Client: The target is a bacterial short chain dehydrogenase. What chemical problem does this site pose?

Consultant: Its mostly helical surface mixes aromatic rings with acidic and basic side chains. An antibody has to cover the greasy parts while leaving nearby charges either paired or in water.

Client: The target sequence is: MTVSSGLAFVPLRVSPTYNATKAAIHMLSESLRLQLDGTSVELVELVPPAVRTDLMPGQRDSEFAMPLDDFVTEVVELIDSQPDATEIRVERVEFLRHAEFRGDYADVVATLNRLDPH

The starting antibody Fv is: VH: EVQLVQSGAEVKKPGSSVKVSCKASGGILSSASVSWVRQAPGQGLEWMGVILPLLDLKDYAQKFQGRVTITADESTSTAYMELSSLRSEDTAVYYCARQPYGAPEQQKTYWGQGTLVTVSS VL: NFMLTQPHSVSESPGKTVTISCTRSSGSIKSPYLQWYQQRPGSAPTTVIYRGSNRPSGVPDRFSGSIDSSSNSASLTISGLKTEDEADYYCQSLDLYELLWVFGGGTKLTVL

The predicted pose of the binder on its target:
Amino acid sequence: MTVSSGLAFVPLRVSPTYNATKAAIHMLSESLRLQLDGTSVELVELVPPAVRTDLMPGQRDSEFAMPLDDFVTEVVELIDSQPDATEIRVERVEFLRHAEFRGDYADVVATLNRLDPH
Amino acid sequence: EVQLVQSGAEVKKPGSSVKVSCKASGGILSSASVSWVRQAPGQGLEWMGVILPLLDLKDYAQKFQGRVTITADESTSTAYMELSSLRSEDTAVYYCARQPYGAPEQQKTYWGQGTLVTVSS
Amino acid sequence: NFMLTQPHSVSESPGKTVTISCTRSSGSIKSPYLQWYQQRPGSAPTTVIYRGSNRPSGVPDRFSGSIDSSSNSASLTISGLKTEDEADYYCQSLDLYELLWVFGGGTKLTVL
Repeated sequence: MTVSSGLAFVPLRVSPTYNATKAAIHMLSESLRLQLDGTSVELVELVPPAVRTDLMPGQRDSEFAMPLDDFVTEVVELIDSQPDATEIRVERVEFLRHAEFRGDYADVVATLNRLDPH
Repeated sequence: EVQLVQSGAEVKKPGSSVKVSCKASGGILSSASVSWVRQAPGQGLEWMGVILPLLDLKDYAQKFQGRVTITADESTSTAYMELSSLRSEDTAVYYCARQPYGAPEQQKTYWGQGTLVTVSS
Repeated sequence: NFMLTQPHSVSESPGKTVTISCTRSSGSIKSPYLQWYQQRPGSAPTTVIYRGSNRPSGVPDRFSGSIDSSSNSASLTISGLKTEDEADYYCQSLDLYELLWVFGGGTKLTVL
């Protein structure tokens, strides 16, 4: 299992290195999955939103960060209900993960960077 | 399937306030925007304001600035609209509308059943 | 700010085709947020088209949506008109950055 982020898909001007690192993990996950095709090994990518934990002090007080218990509960439910999924995405991350597919990427980028999130 | 269930009809006196609730089932508030829209008898749809709970953003139509407050409670999946200083012209059906911003196939707007607010002496 | 302009009313005979226009005053009509709502008398609106041309489950395939970039307008087309299609129809779009939701004035469809 690899761990990317919703910020692999939508940039924040205050965290360019974090955005780049998470985008690399996403592309690496997809590339490795292609190499593992036809084997008994499956690669699953976890795509978290901002999660409120005490491991990342800058996220502890973020008003849009997801509570850890809610995140864990939803992830476990998704693993059980979607055993063949290549990505695990809680509903909260879909705003970021699918911005490009929706066609509102530019608006999402502009909105997030106006808020200057932690 | 997402459902929006609104609080029941209310009769109010001029100068008072009303608070209408909109409870979502089958989805979470932070995956969508929630707008409040009213419709006076024989009139079209009039947008009042919106909340985006994910980003804690809200805005109101100019006409309602200073009289309307829109809030959301994620723990109960309920949005609220409060309109103060009621007048007879505020008599209308009030709707909540939930517009998801997930994957493209999930972006259909869902409407509440409406709440009639009657303002009379 | 922008406006969405619709005709006040349209009418057509059963079995025929009607088109309802929605013209945006500024900014592009082409938007992932463009939706069409049907409202029968005494009922809440329901979504008949989203994303400009997508049809929700349960909406008949005789309903279709389209975009004309040259006139900066959207169209709702209803073919094979039935008497049950008699309703008010609204287009709606938004500007996410400005937090601005805009509804068209509505179009009353009469099926004669």

Consultant: Numbering runs sequentially along each chain, without an antibody scheme. Every structure and binding effect here is predicted, and none is measured.

Client: The first trial is light-chain P32N. What happens to binding?

Consultant: It likely goes down, so the start remains the working design. The proline, in CDR-L1, rests against target R102 and D104. The variant has no reliable pose, so I can only infer that asparagine gives up the ring's packing or its restraint on the loop.

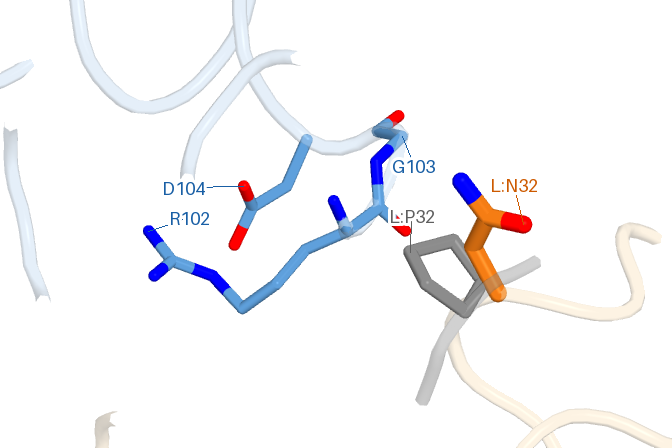
Light-chain P32N overlaid on the earlier pose, with the old side chain gray, the new one orange, and target R102, G103 and D104 blue. Dashes in these pictures mark polar contacts in a single prediction; the text counts only contacts that most of the models share.

Client: Suppose I say light-chain L96S would impair recognition of the target. True?

Consultant: True, predicted recognition is impaired, and leucine stays. This CDR-L3 residue lies against target F95 and D107. The variant cannot be placed with confidence, but serine is plausibly too short and polar to cover the phenyl ring.

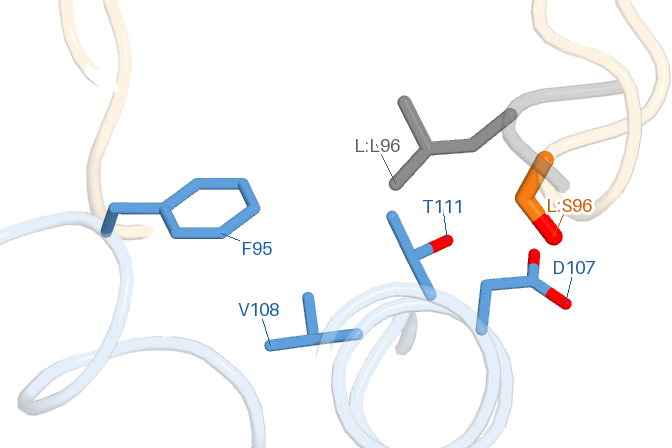
Light-chain L96S overlaid on the earlier pose, with target F95, D107, V108 and T111.

Client: True or false: with heavy-chain D56N, P104D and Q107D, the antibody no longer binds as well as the working design.

Consultant: True, it is expected to bind less well, and none is kept. Beforehand, heavy-chain D56 in CDR-H2 sits near the like charge of target E63. In CDR-H3, the proline meets target F101 and R102, and the glutamine also meets R102. The new contacts are uncertain. Stripping water from two aspartates may cost more than any relief of repulsion returns.

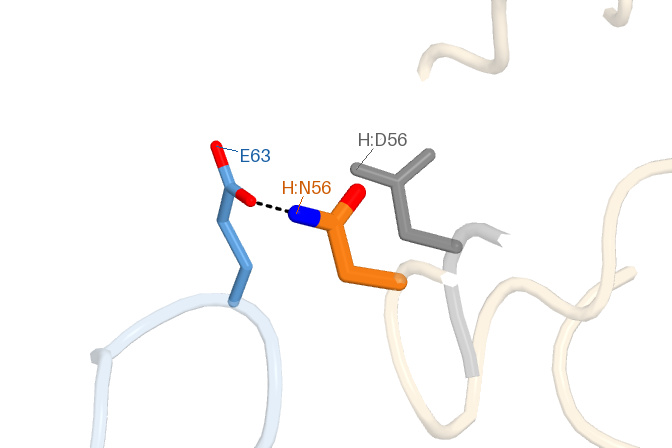
Heavy-chain D56N with target E63.

Client: What is the expected outcome of heavy-chain A103R, relative to the working design?

Consultant: Likely improved, and the swap is carried forward. Both residues contact target H98 from CDR-H3. Arginine's longer chain may cover more of that ring, but it also approaches the positive target R89, so the contacts don't fully explain the gain.

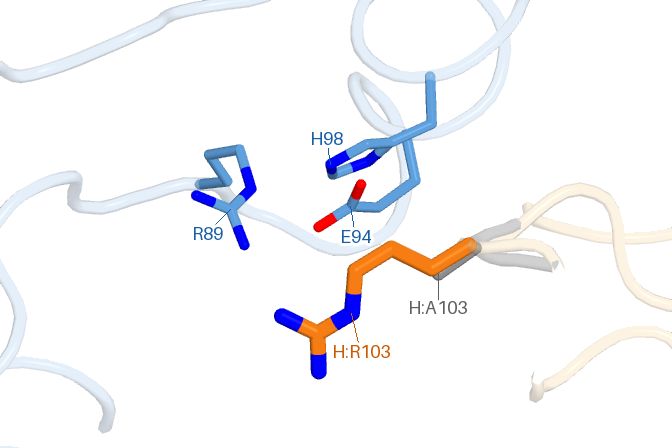
Heavy-chain A103R with target R89, E94 and H98.

Client: Classify heavy-chain D56G with Y101F: enhancing, neutral or detrimental?

Consultant: Enhancing for predicted affinity, so both join the working design. The aspartate has no steady contact by now, and glycine only grazes target E63. In CDR-H3, phenylalanine keeps tyrosine's packing against target F95 and its backbone hydrogen bond to R102, suggesting the hydroxyl is dispensable. Heavy-chain L55 gains contact with target F64, while heavy-chain I28 and R98 lose their packing and salt bridge, respectively, with target E91. Neither swap can take sole credit.

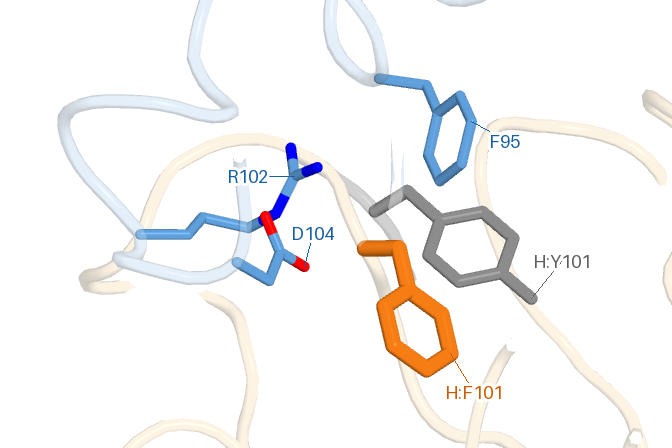
Heavy-chain Y101F with target F95, R102 and D104.

Client: What happens to binding in the heavy-chain G102W trial?

Consultant: It likely falls sharply, so glycine stays. Its backbone hydrogen-bonds to target R102, and no dependable pose emerges with tryptophan. This part of CDR-H3 may lack room for an indole, or need a backbone shape that glycine adopts easily.

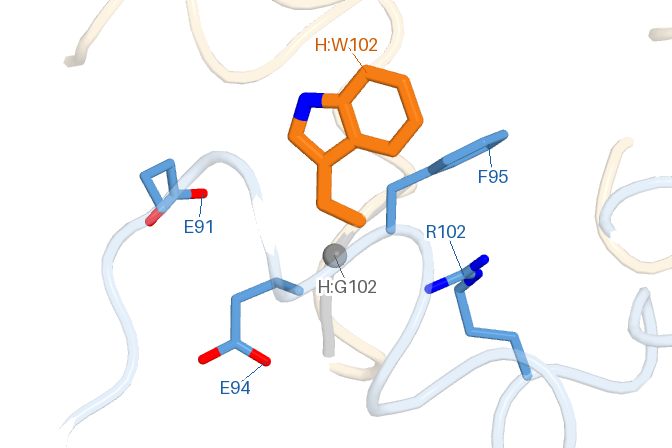
Heavy-chain G102W with target E91, E94, F95 and R102.

Client: Light-chain Y97R would impair recognition. Is that true?

Consultant: Not true; predicted recognition stays about steady, and the working design keeps tyrosine. From CDR-L3, its ring lies along target A110, T111, R114 and L115. Arginine still meets target A110, and makes a salt bridge with D107 and a backbone hydrogen bond to R114. Those polar contacts may offset the lost packing.

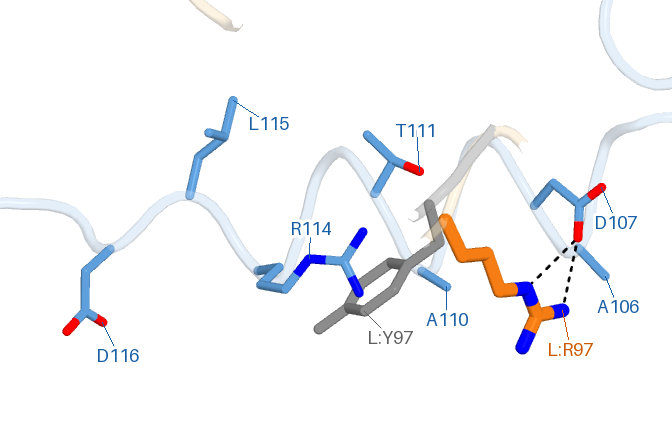
Light-chain Y97R with target D107, A110, T111, R114 and L115.

Client: True or false: heavy-chain L55I with light-chain P32Q and Y97L binds less well than the working design.

Consultant: True, modelled binding is weaker, and all three are dropped. Isoleucine in CDR-H2 preserves contact with target F64 and F95. Glutamine hydrogen-bonds to the backbone of target G103 but loses proline's contact with R102. The light-chain leucine reaches target A110 and R114 but not T111 or L115. Thinner light-chain packing is a possible cause.

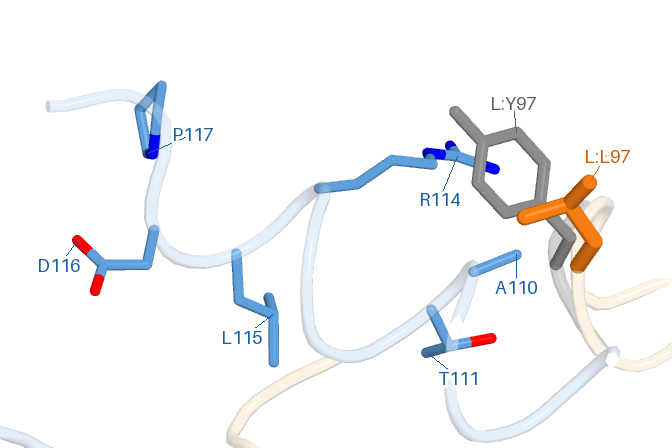
Light-chain Y97L with target A110, T111, R114 and L115.

Client: Report the expected outcome of heavy-chain F101H with light-chain L96Q and Y97V.

Consultant: Likely much impaired, leaving the working design unchanged. Heavy-chain F101 and light-chain L96 both contact target F95, while light-chain Y97 covers the patch around target A110. The variant's pose is unresolved. Two more polar neighbors could suit the target's phenyl ring poorly, though valine's shorter reach may contribute too.

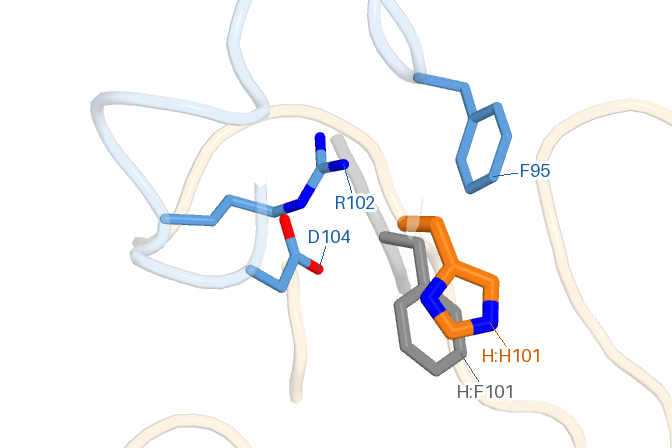
Heavy-chain F101H with target F95, R102 and D104.

Client: Are heavy-chain L29S, L54F and F101L together enhancing, neutral or detrimental?

Consultant: Enhancing, by prediction, and all three are carried forward. Heavy-chain position 29, in CDR-H1, has no steady target contact either way. The new CDR-H2 phenylalanine meets target R92 and F95 as leucine does, perhaps offering them a broader face. The new CDR-H3 leucine retains the packing with target F95 and the backbone bond to R102. Elsewhere, heavy-chain S31 gains a hydrogen bond to the backbone of target R92, and heavy-chain R103 a salt bridge with target E94. The gain belongs to the set.

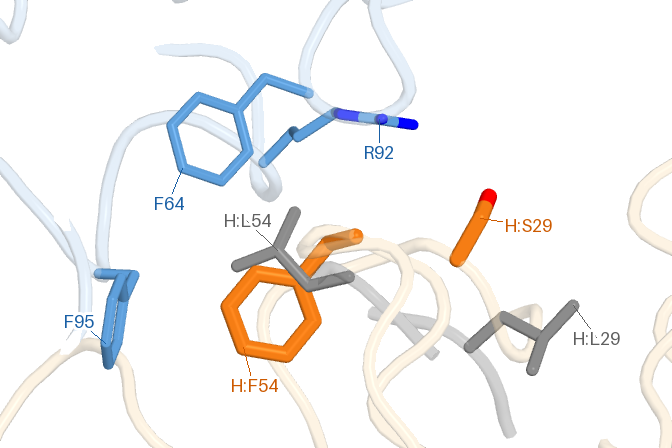
Heavy-chain L54F and L29S with target F64, R92 and F95.

Client: What happens to binding with heavy-chain Q107N plus light-chain P32N and Y97S?

Consultant: It likely goes down, so none is adopted. Both asparagines only skim target R102, where glutamine and proline sit snugly. Serine trades packing against target A110 and T111 for a backbone hydrogen bond to R114. Light-chain R51 also loses its packing with target R102, and light-chain L96 with target V108. A looser fit seems plausible, and agrees with the trial of light-chain P32N alone.

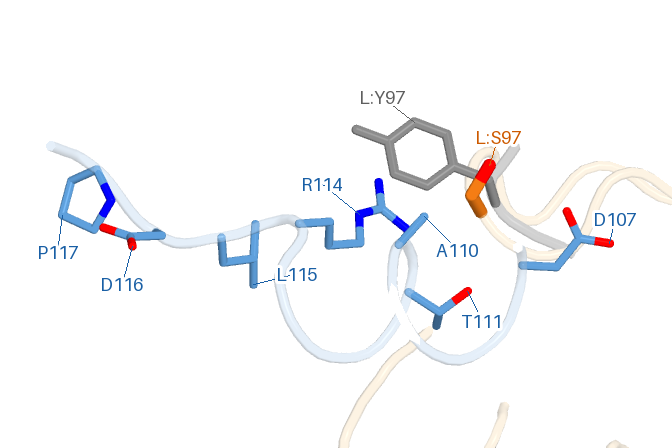
Light-chain Y97S with target A110, T111 and R114.

Client: Heavy-chain P53R with L101F would impair recognition. True?

Consultant: Not true; computed recognition is about the same, and the working design stands. In CDR-H2, arginine turns proline's glancing contact with target E63 into a salt bridge. Phenylalanine keeps leucine's contacts with target F95 and R102. Target T111 passes from light-chain Y97 to light-chain L96, and heavy-chain P104 loses target H98. Gains and losses may cancel, or the bridge may be worth little in competition with water.

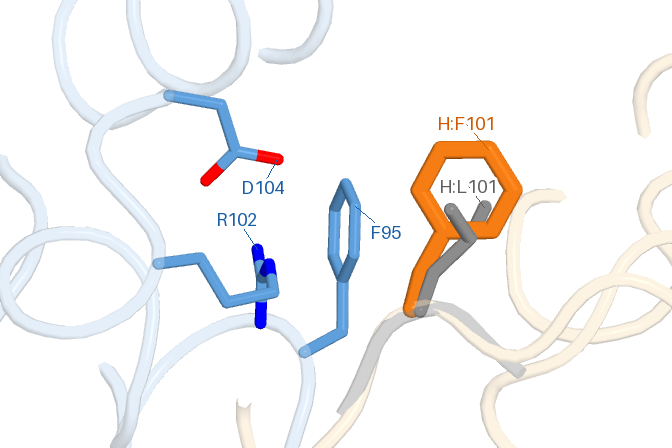
Heavy-chain L101F with target F95, R102 and D104.

Client: True or false: with heavy-chain F54E and light-chain L96Y, binding falls below that of the working design.

Consultant: True, predicted binding is far weaker, and both are set aside. The original phenylalanine contacts target R92 and F95, and the leucine target F95, D107 and V108. With no trustworthy new pose, I can only suggest that glutamate puts a charge against a greasy ring, or that tyrosine crowds the space leucine fills.

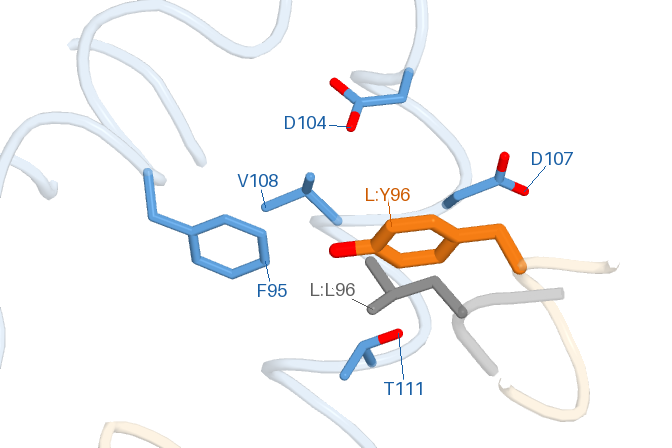
Light-chain L96Y with target F95, D107 and V108.

Client: What is the expected outcome of heavy-chain S31R and L101V with light-chain Y97W?

Consultant: Likely severely impaired, so none is kept. The CDR-H1 serine hydrogen-bonds to the backbone of target E91, R92 and F95. Arginine loses those bonds and lies against the like charge of target R92. Valine still meets target F95 but loses the backbone bond to R102. Tryptophan keeps target A110, loses T111 and adds a backbone bond to R114. Light-chain P32 gains target D104, but light-chain D95 nears the negative target D107, and heavy-chain P104 loses target H98. Lost hydrogen bonds and repulsion may share the blame.

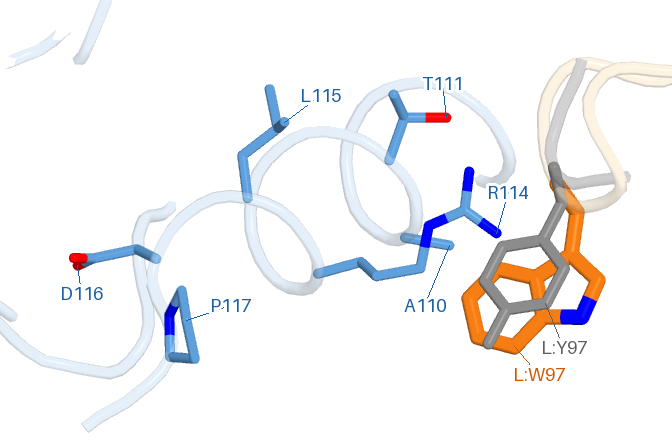
Light-chain Y97W with target A110, T111 and R114.

Client: Which design ranks best overall?

Consultant: The one carrying heavy-chain L29S, L54F, D56G, Y101L and A103R, with the light chain unchanged. Its predicted binding is far better than the start's, with moderate confidence in the modelled interface.

Its sequence is: VH: EVQLVQSGAEVKKPGSSVKVSCKASGGISSSASVSWVRQAPGQGLEWMGVILPFLGLKDYAQKFQGRVTITADESTSTAYMELSSLRSEDTAVYYCARQPLGRPEQQKTYWGQGTLVTVSS VL: NFMLTQPHSVSESPGKTVTISCTRSSGSIKSPYLQWYQQRPGSAPTTVIYRGSNRPSGVPDRFSGSIDSSSNSASLTISGLKTEDEADYYCQSLDLYELLWVFGGGTKLTVL

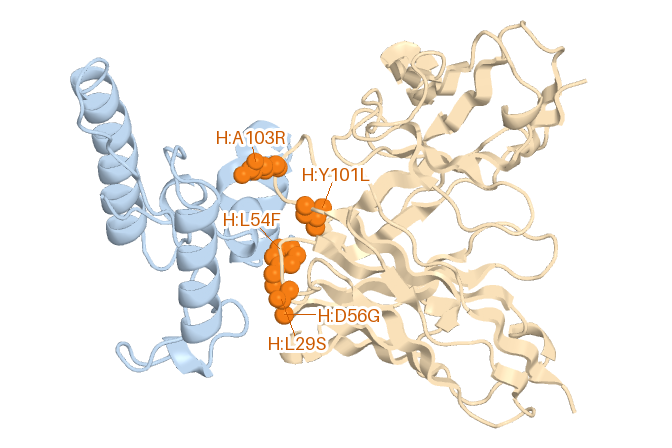
The whole final complex, with the target pale blue, the antibody pale orange, and side chains that differ from the start as orange spheres.

Client: What does this target want from a binder?

Consultant: The predictions favor nonpolar cover for target F95: phenylalanine at heavy-chain 54, leucine or phenylalanine at heavy-chain 101, and leucines at heavy-chain 55 and light-chain 96. Beside them, the small heavy-chain S31 bonds to the target's backbone. Around target R102 they favor backbone hydrogen bonds from heavy-chain L101 and G102, with packing from heavy-chain P104 and Q107 and light-chain P32. Arginine suits heavy-chain 103, near target H98 and E94, while light-chain 97 accepts tyrosine or arginine.

Single swaps argue against tryptophan at heavy-chain 102, serine at light-chain 96 and asparagine at light-chain 32. Less directly, combined swaps warn against aspartates in place of CDR-H3 packing residues, polar replacements around target F95, and arginine facing target R92. A new salt bridge does not by itself ensure better predicted binding.